# Side-chain swaps in a nanobody designed against TrkA

The target is the potassium transporter TrkA from Haloferax, or possibly one domain of it.

Target sequence: MIHQPLVLGGEHAGRALAERLLEEYESVTFIDENEAVVAHAIERGIDARVAAFDEPQSLRTAWNADADAVIVVGRVDPTNLLLTQASRTTFDVDRITVLVNDPQNTDVFEDLGVEVICVTSLVTDMVVGSSAEPAEDARAGG

Starting nanobody, numbered sequentially along the chain: QVQLQESGGGLVQAGGSLRLSCAASGNIASLGLVGWYRQAPGKEREFVAAILSGGYTYYADSVKGRFTISRDNAKNTVYLQMNSLKPEDTAVYYCASRALRYWGQGTQVTVSS

This is the structural model for those sequences.
Amino acid sequence: MIHQPLVLGGEHAGRALAERLLEEYESVTFIDENEAVVAHAIERGIDARVAAFDEPQSLRTAWNADADAVIVVGRVDPTNLLLTQASRTTFDVDRITVLVNDPQNTDVFEDLGVEVICVTSLVTDMVVGSSAEPAEDARAGG
Amino acid sequence: QVQLQESGGGLVQAGGSLRLSCAASGNIASLGLVGWYRQAPGKEREFVAAILSGGYTYYADSVKGRFTISRDNAKNTVYLQMNSLKPEDTAVYYCASRALRYWGQGTQVTVSS
């Protein structure tokens, strides 16, 4: 059972996710590289910290040692991969969920044995799953 | 369910000091971030200061150097020490937690010139 999720990256989307998770969890930490995003999160009552994701010591300083789940939601897949690997190997977190921005990268993340959310696949499944006639199909084409 | 209660407000002359307290009905340390916010009549509520679960503190520019936030886990209380008070600090002060979902009822601070 997850007790303390840690959200990595995603700027204001990551902040909003952390805020939403506080409805379900008593403690949530948000880490992002953007100082202005972090300051905004703090002012909204979120435990937020700044770190440079490509600097291991910076990440270690910001890391919540009590985190038992990591959710990586950055917009850059190579960075998300780095954070996923660090979460597993450096910080020993077993429960990792990662956002994959380019579907071609999905297999790389799945090979790490983490939970993968592919944005393209998720949106496609929701659109294809709709049985209603889409409004875009009703518009006059050129 | 967590309840927050502010105390320590009052009337003070400019240049004076007050210490506000935020007492929690649960373990204050387990709330993560605890913050102070204030609202003057006719103005929007604004951020004042916050203390994070790791002890790190953050301050609005308007109070930096004059206000100090701290936590006393033994008393289950967060404090806001307000020094060098100005008439512009006059407001109802609130403590809040959990992404602004848990609020106290507020305590009035009035700074006379």
């Amino acid at each position: 059972m997850i007790h303390q999720p840690l959200v990595l990256g995603g700027e204001h989307a990551g902040r909003a996710l952390a805020e939403r998770l506080l409805e379900e969890y008593e403690s949530v930490t948000f880490i992002d590289e953007n100082e202005a995003v972090v300051a905004h999160a703090i002012e909204r009552g979120i435990d937020a910290r700044v770190a440079a994701f490509d600097e291991p010591q910076s990440l270690r300083t910001a890391w919540n040692a009590d985190a038992d789940a990591v959710i990586v939601v950055g917009r850059v897949d190579p960075t998300n991969l780095l954070l996923t690997q660090a979460s597993r190997t450096t910080f020993d977190v077993d429960r990792i969920t990662v956002l994959v921005n380019d579907p071609q990268n999905t297999d790389v993340f799945e090979d790490l044995g983490v939970e993968v959310i592919c944005v393209t696949s998720l949106v496609t499944d929701m659109v294809v799953g709709s049985s209603a006639e889409p409004a875009e199909d009703a518009r006059a084409g050129g | 369910q967590v309840q927050l209660q502010e105390s320590g407000g009052g009337l003070v002359q400019a240049g004076g000091s007050l210490r506000l307290s935020c007492a929690a009905s649960g373990n204050i340390a387990s709330l993560g971030l605890v913050g102070w916010y204030r609202q003057a009549p006719g103005k929007e509520r604004e951020f004042v200061a916050a203390i994070l679960s790791g002890g790190y503190t953050y301050y609005a520019d308007s109070v930096k150097g004059r206000f100090t936030i701290s936590r006393d886990n033994a008393k289950n209380t967060v404090y806001l020490q307000m020094n060098s008070l100005k008439p512009e600090d006059t407001a109802v002060y609130y403590c809040a937690s959990r992404a602004l979902r848990y609020w106290g009822q507020g305590t009035q601070v009035t700074v006379s010139s």

All structures and effects on binding described here come from computer predictions, not measurements.

## The CDR contact surface

The first variant carries three swaps: L to N at position 33, Y to W at 58 and L to H at 100. Predicted binding is reduced. In the starting nanobody, L33 in CDR1 rests against target I42, G45, I46 and D47, Y58 in CDR2 meets target A39 and I42, and L100 in CDR3 lies along target R44. The variant cannot be placed reliably on the target. Making two leucines polar may cost hydrophobic contact, but no single swap can be blamed.

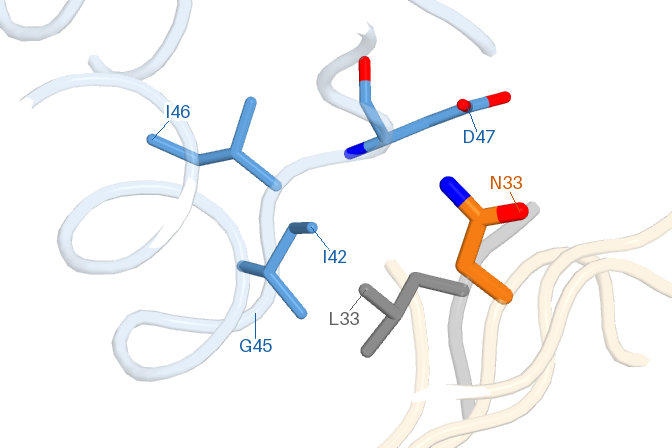
L to N at position 33, overlaid on the earlier pose near target I42, G45, I46 and D47, with the old side chain gray, the new one orange and target residues blue. Here and below, any dashes link polar atoms that lie close in one sampled model; the text goes by what most predictions agree on, which may be fewer bonds.

Next come L to I at position 52, Y to K at 58 and R to T at 98. This variant is a poorer predicted binder. Nanobody L52 touches target D47, while R98 contacts target E26 and hydrogen-bonds to the backbone of L22 and Y25. Threonine probably cannot reach as far, and lysine lacks the ring that meets I42, though the variant's pose is too uncertain to check either idea.

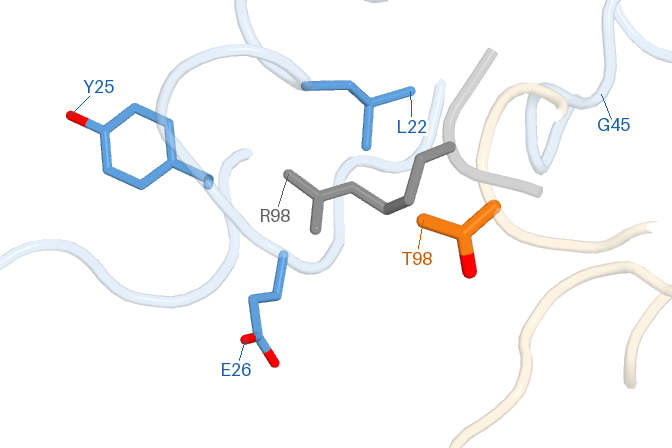
R to T at position 98, with target L22, Y25, E26 and G45.

A variant with L to V at position 33, A to D at 99 and R to W at 101 comes out behind in the prediction. Nanobody A99 touches target E19 and forms a backbone-to-backbone hydrogen bond with G45. R101 bonds to the backbone of target L22 and lies against E23. No dependable pose emerges, but adding an acid and removing a base plausibly suits this glutamate-rich region badly.

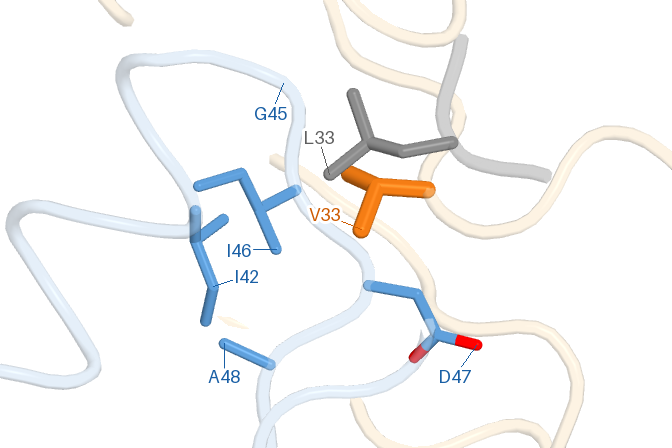
L to V at position 33, with target I42 and G45 through A48.

With A to F at position 50, L to K at 52 and R to S at 98, the nanobody is predicted to bind more weakly. Its A50 only grazes target I42, yet there may be no room there for a ring. Serine could also forfeit the backbone bonds made by R98. The docking is unresolved, and the starting sequence remains the working design.

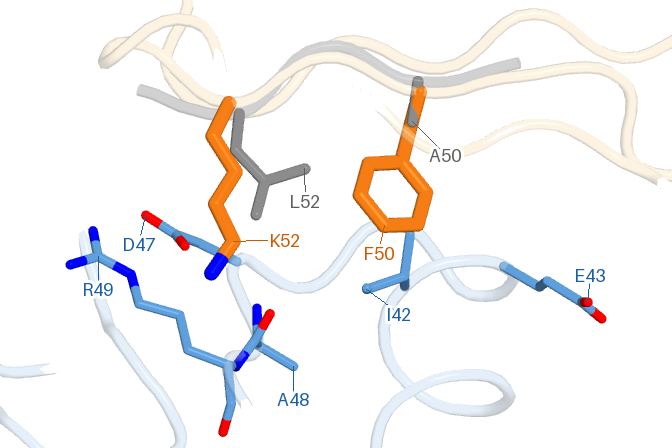
L to K at position 52 and A to F at 50, overlaid on the earlier pose near target I42, D47 and R49.

## The contacts with target I42 and R44

Y to N at position 58, made alone, reduces predicted binding. The tyrosine offers a broad surface to target A39 and I42, and with asparagine the complex has no well-defined arrangement. A small polar amide is probably a poor cover for these nonpolar side chains.

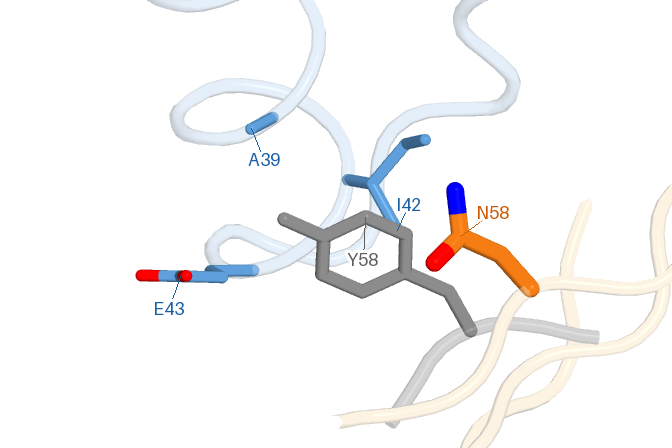
Y to N at position 58, with target A39, I42 and E43.

Another lone swap, L to D at position 100, also gives a poorer predicted binder. An acid might seem a natural partner for target R44, but the variant finds no convincing pose. Arginine has a hydrocarbon stem as well as a charged tip, and the leucine may be exploiting that stem. Aspartate would lose such packing and could be repelled by neighbouring target E43.

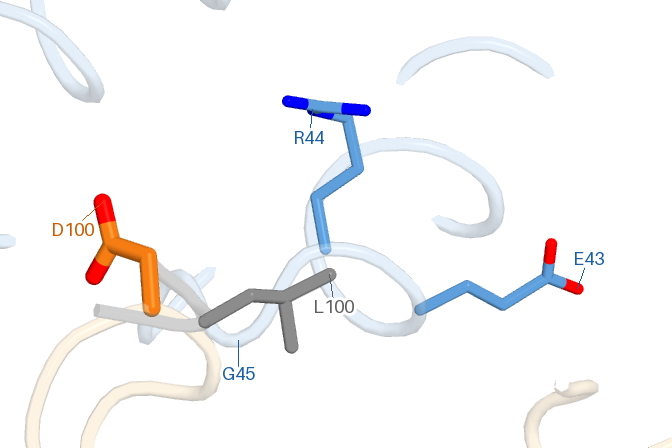
L to D at position 100, with target E43, R44 and G45.

## CDR1, CDR2 and the edges of the site

The next variant has only V to I at position 34. Predicted binding is improved, and this becomes the working design. Neither residue makes a lasting contact with the target, so contacts do not explain the gain. The extra carbon may help support CDR1 beside L33.

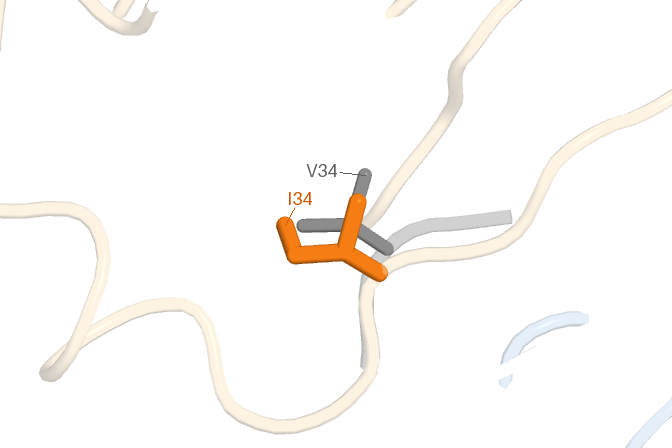
V to I at position 34, with no target residue close enough to draw.

Three phenylalanines enter together: Y to F at positions 56 and 58, and L to F at 100. The variant falls far behind in the prediction. In the working design, Y56 brushes target T61, Y58 leans on I42 and L100 meets R44, whereas the variant's placement is uncertain. Either lost hydroxyl or the added bulk at 100 could be responsible, so keeping these positions aromatic or hydrophobic is evidently not enough.

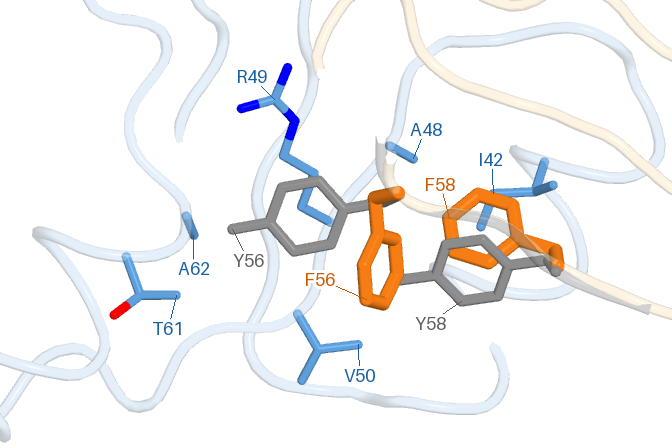
Y to F at positions 58 and 56, overlaid on the earlier pose near target I42, R49 and T61.

Combining S to T at position 30, L to R at 52 and R to H at 98 yields a better predicted binder, and all three swaps are carried forward. Nanobody H98 keeps the contact with target E26 and hydrogen-bonds to its backbone, in place of arginine's bonds to L22 and Y25. R52 lies against target R49 despite their like charges, while the leucine touched D47. T30 loses serine's faint contact with E26, and nanobody S53 loses hydrogen bonds to D47 and R49. These mixed changes do not show which swap helps, although arginines can stack their flat ends, which may offset some repulsion.

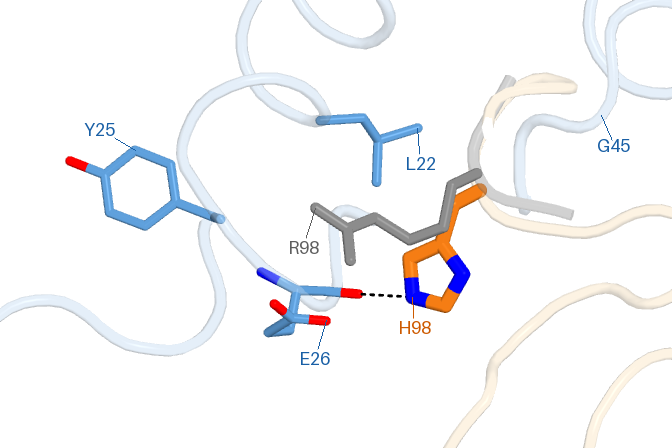
R to H at position 98, with target L22, Y25, E26 and G45.

## CDR3 and the loops beside it

G to K at position 32, L to F at 100 and R to H at 101 together reduce predicted binding sharply. Nanobody G32 sits just within reach of target D47, but a lysine there does not secure a settled pose. It may strain CDR1, while histidine at 101 may fall short of the target L22 backbone and offers little charge to E23.

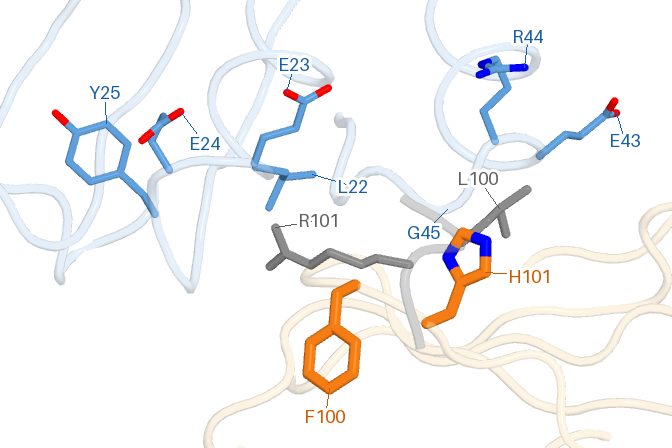
L to F at position 100 and R to H at 101, overlaid on the earlier pose near target L22, E23 and R44.

A variant with L to D at position 33, L to I at 100 and R to K at 101 is predicted to bind much more weakly. Its binding mode is unclear. Aspartate at 33 would put a charge beside target I42 and I46 and near the like-charged D47. The other two swaps are conservative, but their different shapes could matter too.

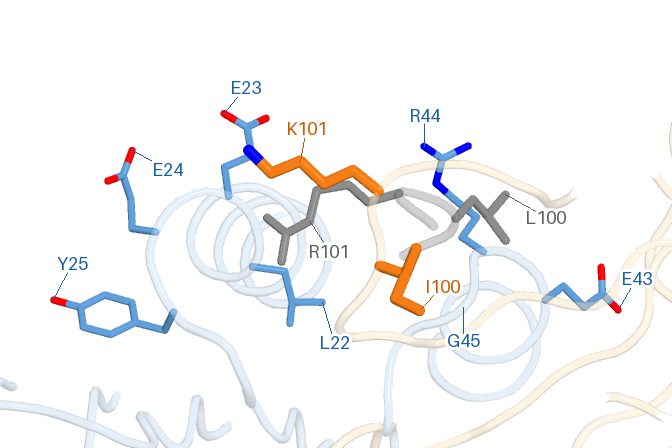
R to K at position 101 and L to I at 100, overlaid on the earlier pose near target L22, E23 and R44.

The following swaps are N to M at position 27, A to S at 29 and G to D at 55. This variant comes out ahead in the prediction and becomes the working design. None of these positions holds a steady contact with the target, before or after. Elsewhere, however, nanobody R52 gains a salt bridge to target D47. The swaps may act indirectly by adjusting the loops, though their separate contributions are unknown.

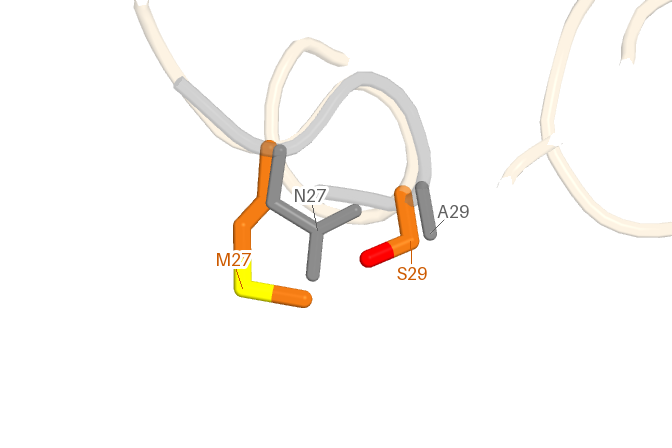
N to M at position 27 and A to S at 29, with no target residue close enough to draw.

With G to A at position 32, H to F at 98 and A to P at 99, predicted binding drops steeply. In the working design, H98 nestles against target L22 and E26 and bonds to the E26 backbone, while A99 bonds to the backbone of G45. Phenylalanine has no side-chain hydrogen-bonding group and proline has no backbone NH, so both links may be lost. The variant yields no trustworthy pose to confirm this.

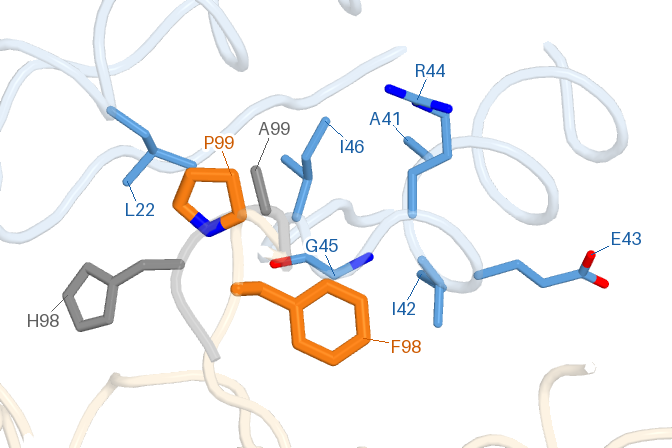
H to F at position 98 and A to P at 99, overlaid on the earlier pose near target L22, R44 and G45.

L to T at position 33, Y to H at 58 and A to P at 99 make a much poorer predicted binder. Here the nanobody shifts on the target. T33 only skims target D47, giving up leucine's contacts with I42, G45 and I46. P99 touches target L22 but lacks the bond to G45, and nanobody H98 and L100 lose hold of E26 and R44, respectively.

New contacts do form. H58 meets target A39, I42 and E43 and hydrogen-bonds to E43, H98 touches G45, and R101 bonds to the backbone of Y25 and E26. These apparently cannot make up for what is lost.

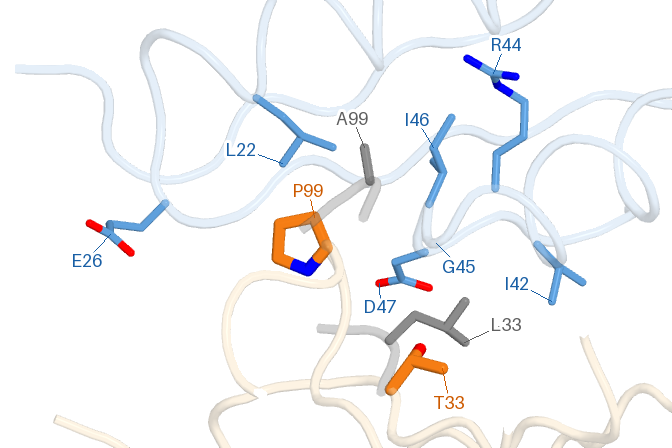
A to P at position 99 and L to T at 33, with target L22, I42, G45 and D47.

## Around target D47 and E23

Swapping G to M at position 32, R to Q at 52 and R to N at 101 leaves the variant far behind in the prediction, with no clear docking position. Neutral glutamine cannot reproduce the salt bridge from nanobody R52 to target D47, and asparagine is probably too short to replace R101 at target L22 and E23. Methionine may also crowd the space beside D47.

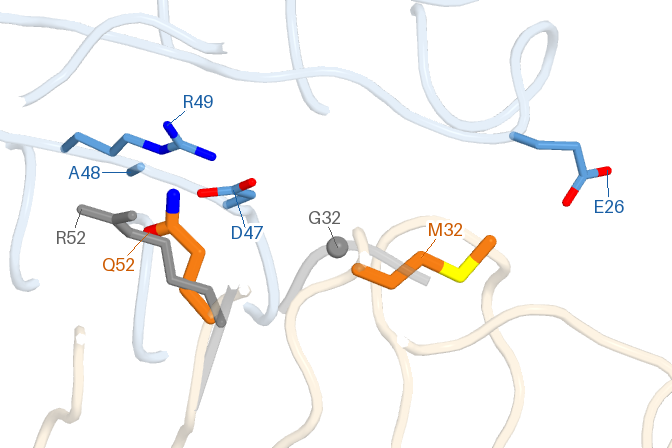
R to Q at position 52 and G to M at 32, overlaid on the earlier pose near target E26, D47 and R49.

Predicted binding is greatly reduced, too, by T to S at position 30, R to S at 52 and R to G at 101. Nanobody T30 makes only glancing contact with target E26 and S27, so removing the two arginines that face D47 and E23 seems the likelier cause. The modelled pose is too doubtful to say more.

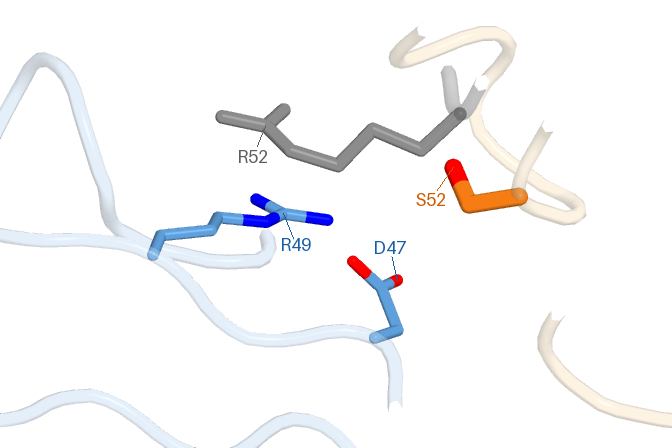
R to S at position 52, with target D47 and R49.

## The interface as a whole

The best design keeps M27, S29, T30, I34, R52, D55 and H98. It is predicted to bind much more tightly than the starting nanobody, although confidence in its interface is only moderate.

Final sequence: QVQLQESGGGLVQAGGSLRLSCAASGMISTLGLIGWYRQAPGKEREFVAAIRSGDYTYYADSVKGRFTISRDNAKNTVYLQMNSLKPEDTAVYYCASHALRYWGQGTQVTVSS

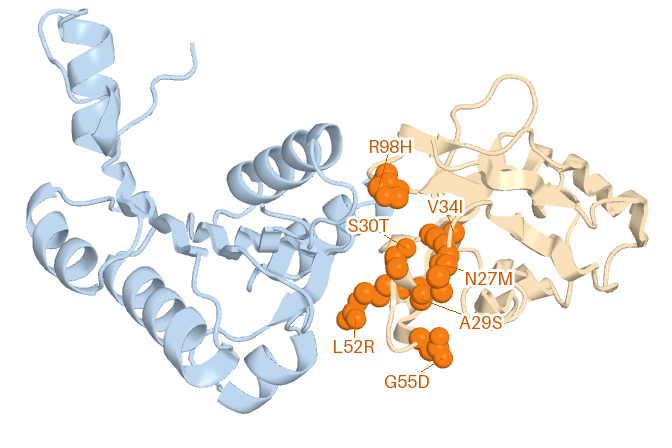
The final complex, with the target pale blue, the nanobody pale orange and side chains that differ from the start as orange spheres.

The predictions favor nonpolar cover for the target's stretch from I42 to D47: leucine at nanobody position 33, tyrosine at 58 against I42, and leucine at 100 against R44. Only 58 and 100 have support from single swaps. Framework Y37 and F47 also engage target E43, but are never varied.

Around this patch, the predictions favor arginine at 52 for target D47, histidine at 98 for E26, alanine at 99 with its backbone bonded to G45, and arginine at 101 for L22 and E23. Isoleucine at 34 improves predicted binding without steady contact, so supporting positions deserve attention too.

They disfavor asparagine at 58 and aspartate at 100. With less certainty, because the swaps come in groups, they also argue against proline at 99, any side chain at 32, shorter or polar residues at 33, and replacing the arginines at 52 and 101.